# Substitutions in an antibody Fv against an acyl carrier protein

The target was an acyl carrier protein from Amycolatopsis.

Target sequence: MSDDKTEVQGLQGVHVVPTQTEVEDVILELLTQETGSDPETLREELLAEGAEMPYSSLVLVQFVVGLEKRYGVRVPDTMVAARALRSVSTFAELIVSLATGDTTA

Starting Fv, numbered sequentially along its heavy (H:) and light (L:) chains: VH: EVQLEESGGGLVTPGGSLRLSCAASGYTSAFAIISWVRQTPEKRLEWVAFIDTFEDTISYPDTVKGRFTISRDDAKNTLYLQMSSLQSEDTAMYYCTREDLPYFAYWGRGTTLTVSS VL: QAVVTQESALTTSPGETVTLTCRSSTGLGGLDNIVNWVQEKPDHLFTGLIGATSYRYAGVPVRFSGSLIGGKAALTITGAQTEDEAIYFCALLTEDSYVFGGGTKLTVL

Predicted starting complex, target first:
């Protein structure tokens, strides 16, 4: 386990930049809780290459709000962001990019 | 700011057809619920069609299924409602709505459809 | 089909807290539904207030909040204002339906 991603902290408000794997794990945990599905089955299906989210926009919007609060980011309402929401991996990648400030287009 | 403007309402005899249009300024989101909702003379709100732009799906209530068709032209930022086999109970003020969940909701000012002999 | 039920009318006074409720015959909460709240003012002026059950839309005064309480959706106005006199609709959005309640007429005296 490495804490080297954490900024040197002397004040409140230091943001921790998550890894893609950490965000993927949070998304999968939320999907498990919301659907009641077997966690190992969901992980295998949804992290497979090319896998897309099988769930509705209603479920995904609740996850967007949750992840925004958790990581202090705002998901833009653009076509690029909407495409990213279609898979667990690209969703996590978008969140990591927003947390680092990399998504200015 | 998104603005929605409906048009195409009017007086139609029973059995007739009409197409409503909704022009949107600033339509940019692919993550939206885009709808036609009507308010009847009794002041009830009833959805008549919606598009889920994320799943790319369309839904209708049984009361209009087969008679009404929602569509859109993304190049023109325009939503349509094609209505056929119109009856007196279709008389209402028709609104287009757009919900960029969870951030914004937009309603047009409505266009009136009257179905009367 | 879901039947969405609201109080037909409520009366409050300026500065008071009032809660409007919304019940569905098919139940509320869980992963497959959300509740939206819409305000209608005279001359058919509709304004979205709350989406995704509890999310206040941009530009909506902070005195409006949405929640689930006891299996009902609730719109709470904390410190009601005279300009809050309006009709309030809740609507149940699922993957394939968008059912509105009958609306609550709120009078602020």
């Amino acid at each position: 386990m490495s804490d080297d991603k954490t900024e040197v902290q002397g004040l409140q408000g230091v943001h921790v930049v998550p890894t893609q794997t950490e965000v993927e794990d949070v998304i999968l945990e939320l999907l498990t809780q919301e659907t009641g599905s077997d966690p190992e089955t969901l992980r295998e299906e949804l992290l497979a290459e090319g896998a897309e989210m099988p769930y509705s926009s209603l479920v995904l919007v609740q996850f967007v709000v949750g992840l925004e609060k958790r990581y202090g980011v705002r998901v833009p309402d653009t076509m690029v962001a909407a495409r990213a929401l279609r898979s667990v991996s690209t969703f996590a990648e978008l969140i990591v990019s927003l947390a680092t400030g990399d998504t200015t287009a | 700011e998104v603005q929605l403007e409906e048009s195409g309402g009017g007086l139609v005899t029973p059995g007739g057809s009409l197409r409503l249009s909704c022009a949107a300024s600033g339509y940019t989101s692919a993550f939206a619920i885009i709808s036609w909702v009507r308010q009847t003379p009794e002041k009830r709100l009833e959805w008549v069609a919606f598009i889920d732009t994320f799943e790319d799906t369309i839904s209708y209530p049984d009361t209009v299924k087969g008679r009404f068709t929602i569509s859109r032209d993304d190049a023109k930022n325009t939503l349509y409602l094609q209505m056929s086999s119109l009856q007196s109970e279709d008389t209402a003020m028709y609104y287009c709505t757009r919900e960029d969940l969870p951030y914004f909701a937009y309603w047009g000012r409505g266009t009136t459809l009257t179905v009367s002999s | 089909q879901a039947v969405v039920t609201q109080e037909s009318a409520l009366t409050t006074s300026p500065g008071e807290t009032v809660t409007l409720t919304c019940r569905s015959s098919t139940g509320l909460g869980g992963l497959d539904n959300i509740v939206n709240w819409v305000q209608e003012k005279p001359d058919h002026l509709f304004t979205g207030l709350i989406g995704a059950t509890s999310y206040r839309y941009a530009g909506v005064p902070v005195r409006f909040s949405g929640s689930l309480i006891g299996g009902k959706a609730a719109l709470t106005i904390t410190g009601a204002q005279t300009e809050d006199e309006a009709i309030y609709f809740c609507a149940l959005l699922t993957e394939d339906s968008y059912v509105f309640g009958g609306g609550t007429k709120l009078t602020v005296l």

All structures and effects described here were predicted by computation, and none was measured.

## 1. H:Tyr103→Met and L:Leu31→Trp

Combining H:Tyr103→Met with L:Leu31→Trp gave a predicted loss against the starting design, which remained the parent, or best design so far. In CDR-H3, H:Tyr103 had lain against target Arg74 and hydrogen-bonded to target Glu68 and the Val75 backbone. In CDR-L1, L:Leu31 had rested on target Glu34. The variant could not be placed reliably on the target. Losing the tyrosine's ring and hydroxyl or adding a bulky indole could each have been responsible.

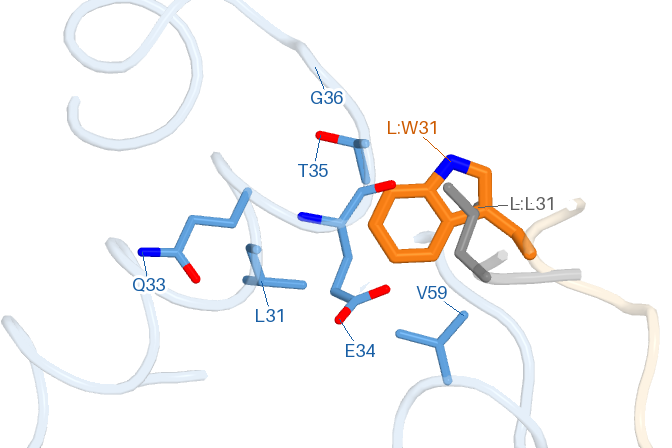
L:Leu31→Trp laid onto the parent's pose near target Leu31, Glu34, Thr35 and Val59, with the old side chain gray, the new one orange and target residues blue. These views use one predicted model apiece and draw its polar contacts as dashes; the description keeps to bonds found in a majority of the models.

## 2. L:Leu93→Phe

L:Leu93→Phe, in CDR-L3, produced a predicted loss and was discarded. The leucine had only grazed target Leu58, and no dependable pose emerged with phenylalanine. A rigid ring may have needed more room than was available, although so light a contact did little to explain the result.

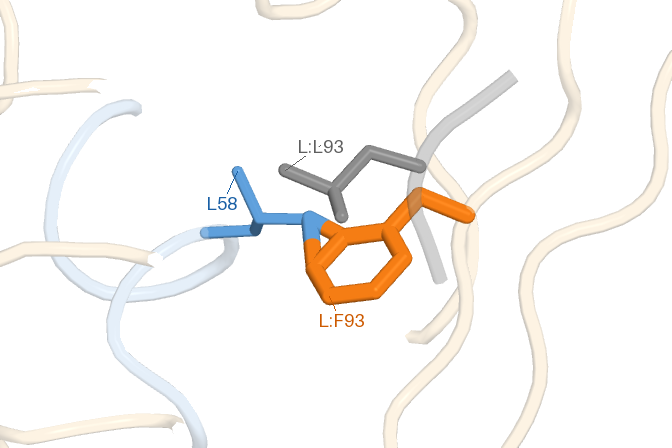
L:Leu93→Phe beside target Leu58.

## 3. L:Leu31→Tyr

The single substitution L:Leu31→Tyr led to a predicted loss, leaving the parent in place. Leucine had packed against target Glu34, whereas the tyrosine variant's binding mode was uncertain. Both aromatic replacements so far had appeared in poorer designs, suggesting that a large ring fitted badly here, though only tyrosine was tested alone.

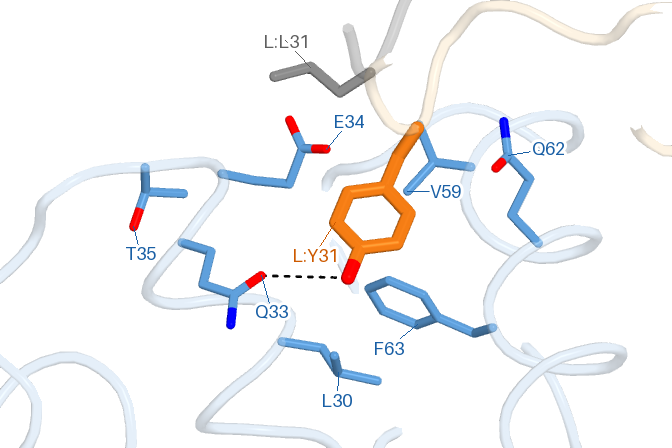
L:Leu31→Tyr near target Glu34, Thr35, Val59, Gln62 and Phe63.

## 4. H:Phe54→Trp

H:Phe54→Trp, in CDR-H2, gave a predicted gain, and the variant became the parent. Phenylalanine had contacted target Ser57, Leu60, Leu85 and Arg86, with a hydrogen bond from its backbone to Arg86. Tryptophan gave up that bond and exchanged target Leu85 for Ala82, retaining the other packing. Elsewhere, hydrogen bonds appeared between H:Glu55 and the target Ser57 backbone, and between the L:Asn33 backbone and target Gln62. The broader indole plausibly covered this helical surface better, since the long arginine side chain offers nonpolar area alongside leucine and alanine.

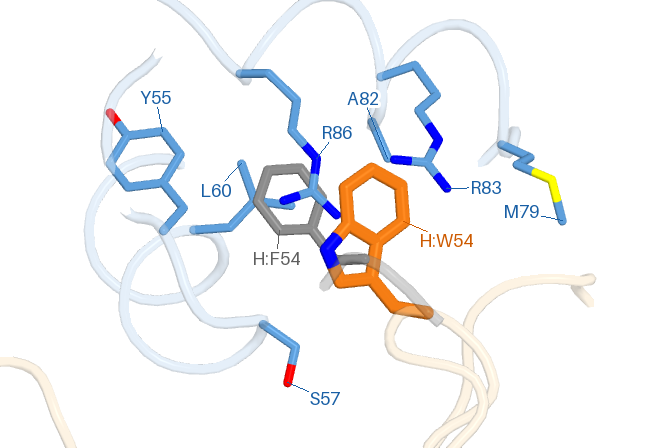
H:Phe54→Trp among target Ser57, Leu60, Ala82 and Arg86.

## 5. L:Ser54→Leu

Introducing L:Ser54→Leu into CDR-L2 caused a large predicted loss, so serine was kept. It had sat at the edge of the interface, brushing target Val65 and Lys69, and the variant yielded no trustworthy pose. The larger, nonpolar side chain may have crowded this edge, but the serine's faint contacts did not account for the size of the effect.

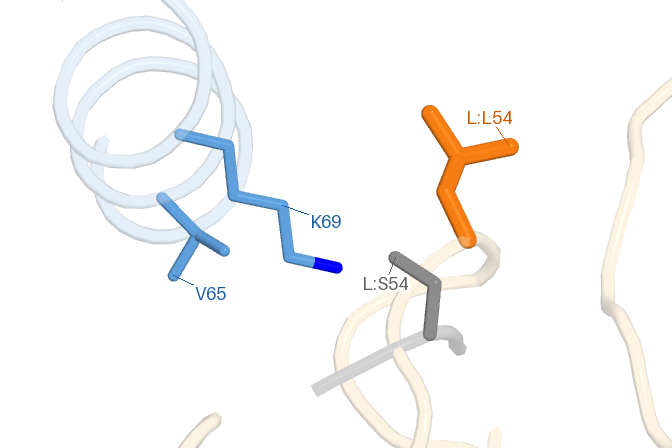
L:Ser54→Leu next to target Val65 and Lys69.

## 6. H:Asp52→Tyr

With H:Asp52→Tyr in CDR-H2, the predicted loss was large and the parent was retained. The aspartate had hydrogen-bonded to target Ser57, while the tyrosine variant could not be positioned with confidence. A short carboxylate is a good acceptor for a serine hydroxyl. Tyrosine carries its polar group much farther out, so it probably could not reproduce that geometry.

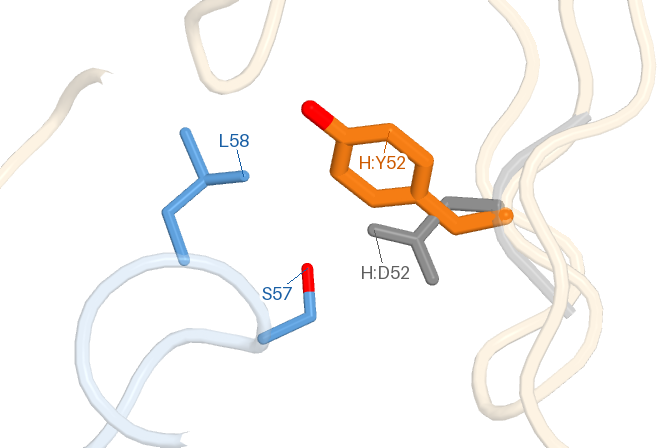
H:Asp52→Tyr laid onto the parent's pose, with target Ser57 and Leu58.

## 7. L:Leu31→Thr

L:Leu31→Thr resulted in a predicted loss and was dropped. In the current parent, the leucine packed against target Glu34, Val59 and Phe63, and its backbone hydrogen-bonded to target Gln62 and the Val59 backbone. With threonine the pose shifted, bringing the residue against target Tyr55 and into a backbone-to-backbone bond with target Ser56. H:Asp52 lost its bond to target Ser57, and H:Trp54 came away from target Leu60 and Arg86. The leucine therefore seemed to help anchor the whole Fv, which a shorter, more polar residue did less well.

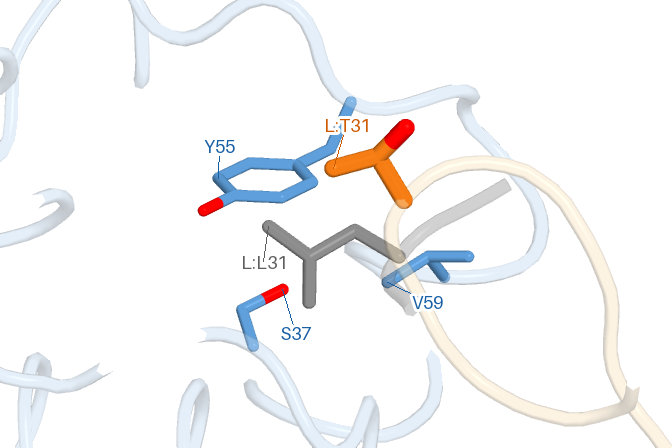
L:Leu31→Thr with the parent laid onto the new pose, near target Ser37, Tyr55 and Val59.

## 8. L:Asn33→Asp

The CDR-L1 substitution L:Asn33→Asp registered a predicted loss and was not adopted. Both residues bonded to target Gln62 through their backbone. Farther away, L:Tyr55 gained a hydrogen bond to target Arg74, while H:Tyr103 stopped packing against target Glu68. Added negative charge may have been unfavorable against this acidic target, but the local contacts gave no explanation.

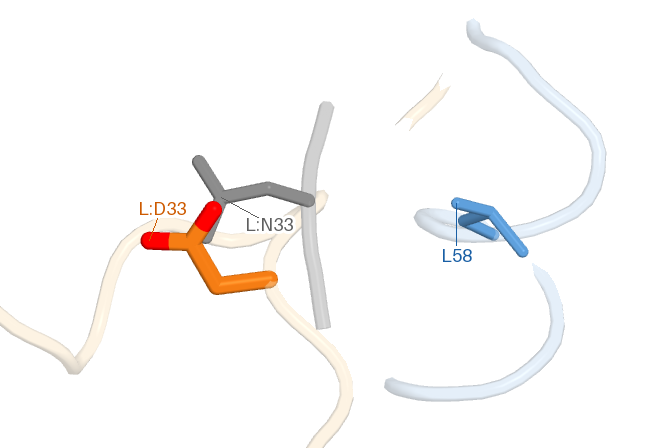
L:Asn33→Asp near target Leu58.

## 9. H:Leu101→Val and L:Ile34→Met

Together, H:Leu101→Val and L:Ile34→Met brought a large predicted loss, and neither was kept. H:Leu101 in CDR-H3 had covered target Val61, and L:Ile34 in CDR-L1 had covered target Leu58 and Gln62 on the same helix. No reliable complex was obtained for the variant. Both replacements were still hydrophobic, which suggested that length and branching mattered at one or both positions.

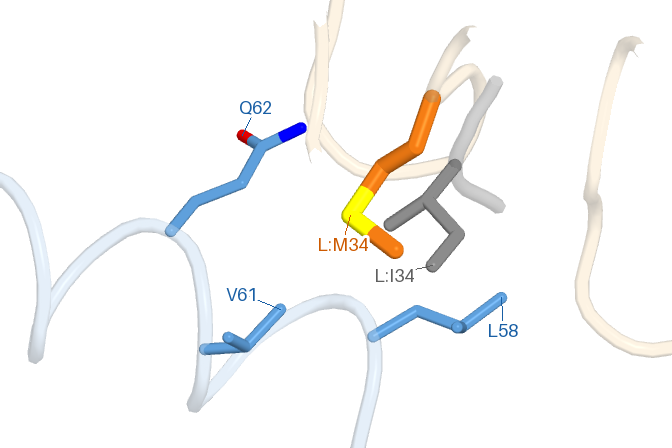
L:Ile34→Met beside target Leu58, Val61 and Gln62.

## 10. H:Glu55→Asp and L:Asp32→Gly

Pairing H:Glu55→Asp with L:Asp32→Gly yielded a predicted gain, and both were carried forward. In CDR-H2, the glutamate's hydrogen bond to the target Ser57 backbone gave way to a glancing contact between aspartate and target Ser56. In CDR-L1, L:Asp32 had scarcely reached target Leu58 and Gln62, whereas glycine bonded to Gln62 through its backbone. H:Phe31 also gained packing with target Leu60, and H:Tyr103 lost packing with target Glu68.

Glycine may have let the loop settle closer while removing a negative charge near an acidic protein. Neither substitution was tested alone, so the gain belonged to the pair.

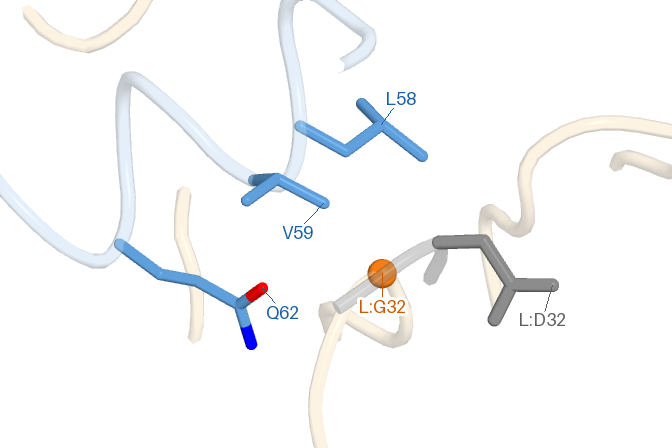
L:Asp32→Gly with target Leu58, Val59 and Gln62.

## 11. L:Asn33→His

L:Asn33→His left the prediction essentially unchanged, and the parent stood. Histidine preserved the backbone hydrogen bond to target Gln62. A contact made by the main chain can survive a change of side chain, although the loss with aspartate in step 8 suggested that charge still mattered here.

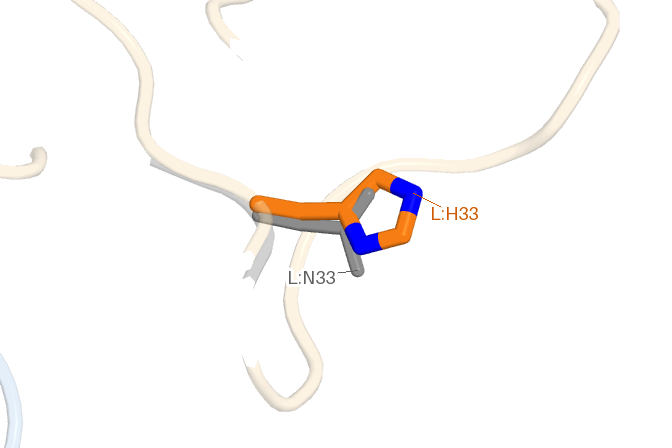
L:Asn33→His, with no target residue near enough to be drawn.

## 12. H:Trp54→Val

For H:Trp54→Val the outcome was a predicted loss, so tryptophan stayed. Its indole had spanned target Leu60, Ala82 and Arg86, but valine reached only target Ser57. CDR-H1 picked up contacts without making up the difference: H:Tyr27 bonded to the target Asp77 backbone, H:Ala30 met target Met79, and H:Phe31 met target Ala82. Taken with step 4, this pointed to a site that rewarded a broad aromatic surface.

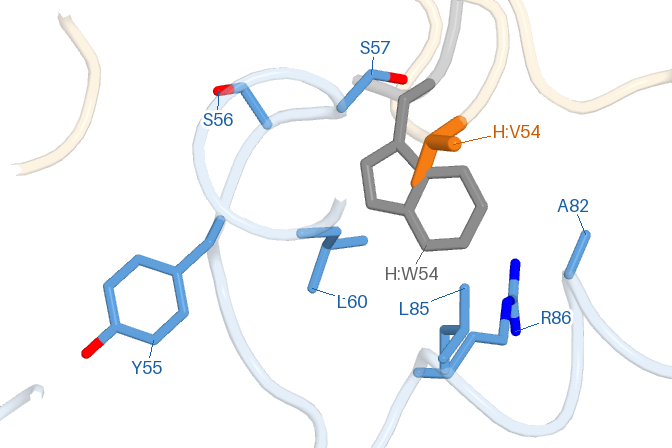
H:Trp54→Val among target Ser57, Leu60, Ala82, Leu85 and Arg86.

## 13. L:Gly32→Glu and L:Ser54→Asp

The double substitution L:Gly32→Glu and L:Ser54→Asp showed a predicted loss and was set aside. L:Glu32 lacked the glycine's backbone bond to target Gln62 and placed a negative charge near target Glu34. L:Asp54 formed a salt bridge with target Lys69, where serine had made no consistent contact. L:Gly30 also lost its backbone bond to target Gln62, while L:Leu31 gained both packing and a backbone bond there, and H:Ala30 contacted target Met79. Repulsion and rearrangement in CDR-L1 may have outweighed the salt bridge, but the separate effects were not resolved.

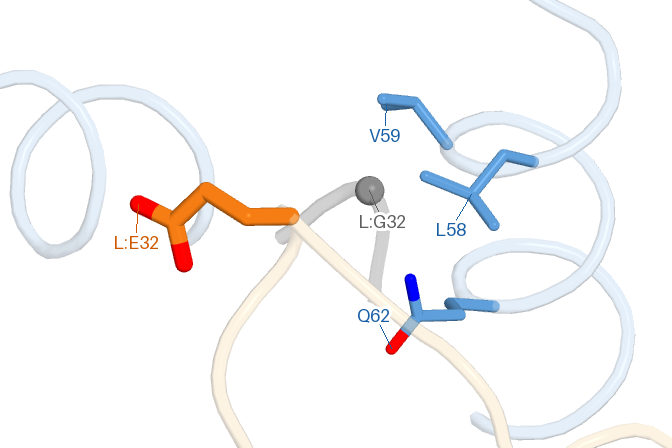
L:Gly32→Glu near target Leu58, Val59 and Gln62.

## 14. H:Asp55→Arg

Reversing a charge with H:Asp55→Arg was predicted to be about neutral, and aspartate was retained. It had only skimmed target Ser56, whereas arginine lay against target Pro54, and H:Asp52 added packing with target Ser57. Tolerance of either charge suggested a peripheral position that contributed little.

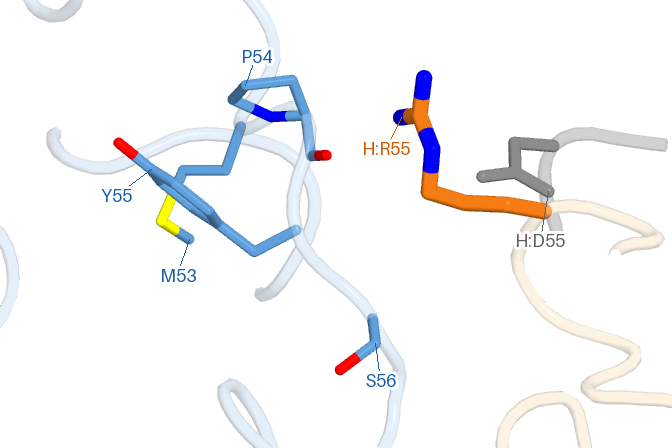
H:Asp55→Arg beside target Met53, Pro54, Tyr55 and Ser56.

## 15. L:Gly30→Phe

L:Gly30→Phe, in CDR-L1, made no appreciable predicted difference and was not carried forward. The backbone bond to target Gln62 persisted, and the ring found no packing partner on the target. H:Ala30 gained contact with target Met79 as L:Leu31 lost contact with target Phe63. This position appeared to act mainly through its backbone.

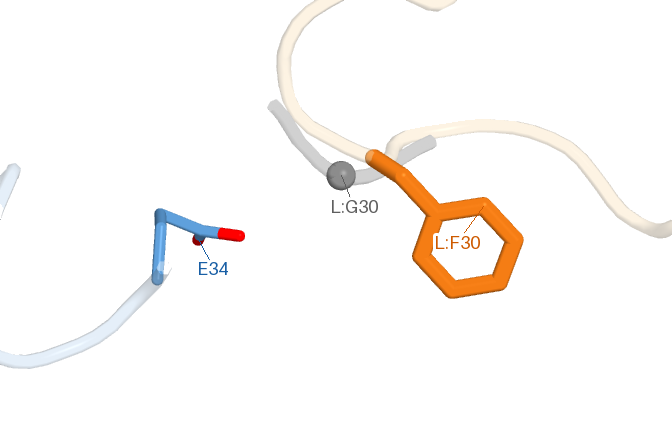
L:Gly30→Phe near target Glu34.

## 16. L:Leu31→Asn

L:Leu31→Asn incurred a predicted loss, and leucine remained. Its packing against target Glu34, Val59 and Phe63 was replaced by a backbone-to-backbone hydrogen bond with Glu34. The L:Gly32 backbone also bonded to target Glu34, while L:Gly30 lost its bond to target Gln62. Asparagine is close to leucine in shape but polar, so the result suggested that new hydrogen bonds could not replace nonpolar packing at this site.

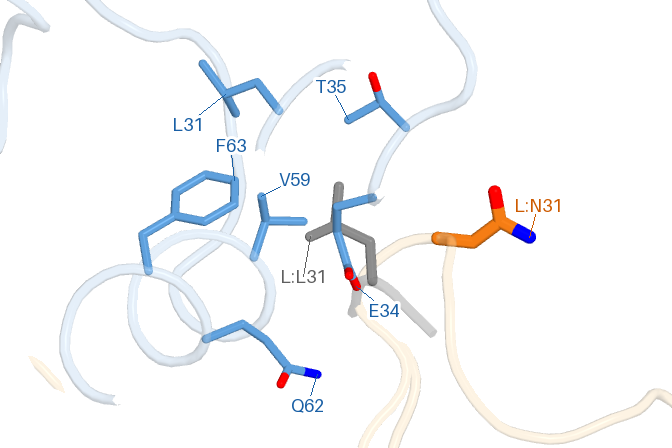
L:Leu31→Asn among target Leu31, Glu34, Val59, Gln62 and Phe63.

## 17. H:Phe31→Leu

In CDR-H1, H:Phe31→Leu delivered a predicted gain and was adopted. Leucine kept the phenylalanine's contacts with target Ser57, Leu60 and Val61 and added target Thr78 and Leu85. H:Asp52 also gained packing with target Ser57. Although smaller, the branched side chain apparently fitted between these residues better than a flat ring did.

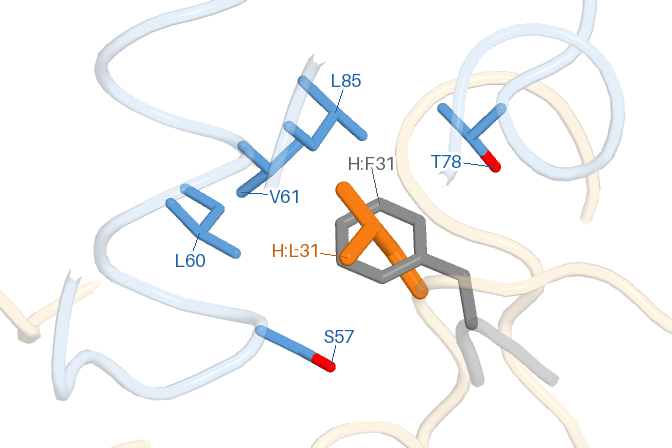
H:Phe31→Leu surrounded by target Ser57, Leu60, Val61, Thr78 and Leu85.

## Final design

The best design was that of step 17, carrying H:Phe31→Leu, H:Phe54→Trp, H:Glu55→Asp and L:Asp32→Gly. It showed a large predicted gain over the starting Fv, and its interface was modelled with confidence.

Final sequence: VH: EVQLEESGGGLVTPGGSLRLSCAASGYTSALAIISWVRQTPEKRLEWVAFIDTWDDTISYPDTVKGRFTISRDDAKNTLYLQMSSLQSEDTAMYYCTREDLPYFAYWGRGTTLTVSS VL: QAVVTQESALTTSPGETVTLTCRSSTGLGGLGNIVNWVQEKPDHLFTGLIGATSYRYAGVPVRFSGSLIGGKAALTITGAQTEDEAIYFCALLTEDSYVFGGGTKLTVL

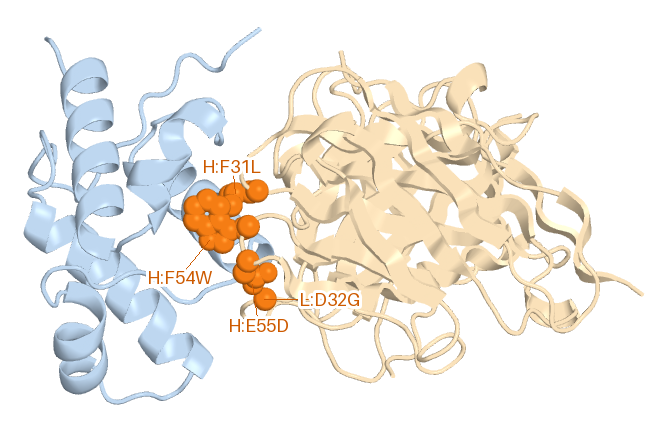
The whole final complex, with the target pale blue, the binder pale orange and side chains that differ from the start as orange spheres.

## What the predictions favored

The predictions favored closely fitted hydrophobic side chains around the helical stretch from target Ser57 to Val65, with a different shape at each site. H:Trp54 supplied a broad ring across target Ser57, Leu60, Ala82, Leu85 and Arg86, whereas H:Leu31 did better than a ring between target Val61, Thr78 and Leu85. Beside target Glu34 and Val59, L:Leu31 was preferred to every aromatic or polar variant tried. H:Leu101, L:Ile34 and L:Leu93 covered target Val61 and Leu58 and were best left intact, although the first two were changed only together.

Around this core, the favored polar contacts were a short acceptor, H:Asp52, at target Ser57, and backbone bonds from L:Gly30, L:Gly32 and L:Asn33 to target Gln62. H:Tyr103 linked target Glu68, Arg74 and Val75, though its contribution, like that of L:Gly32, was never isolated. There was room for variation at H:Asp55, L:Gly30 and L:Asn33, which tolerated arginine, phenylalanine and histidine, respectively.

The predictions argued against aromatic replacements for H:Asp52, L:Leu31 or L:Leu93, a small side chain in place of H:Trp54, and leucine in place of L:Ser54. They also disfavored designs that added acidic residues to CDR-L1 or traded the nonpolar packing of L:Leu31 for polar contacts.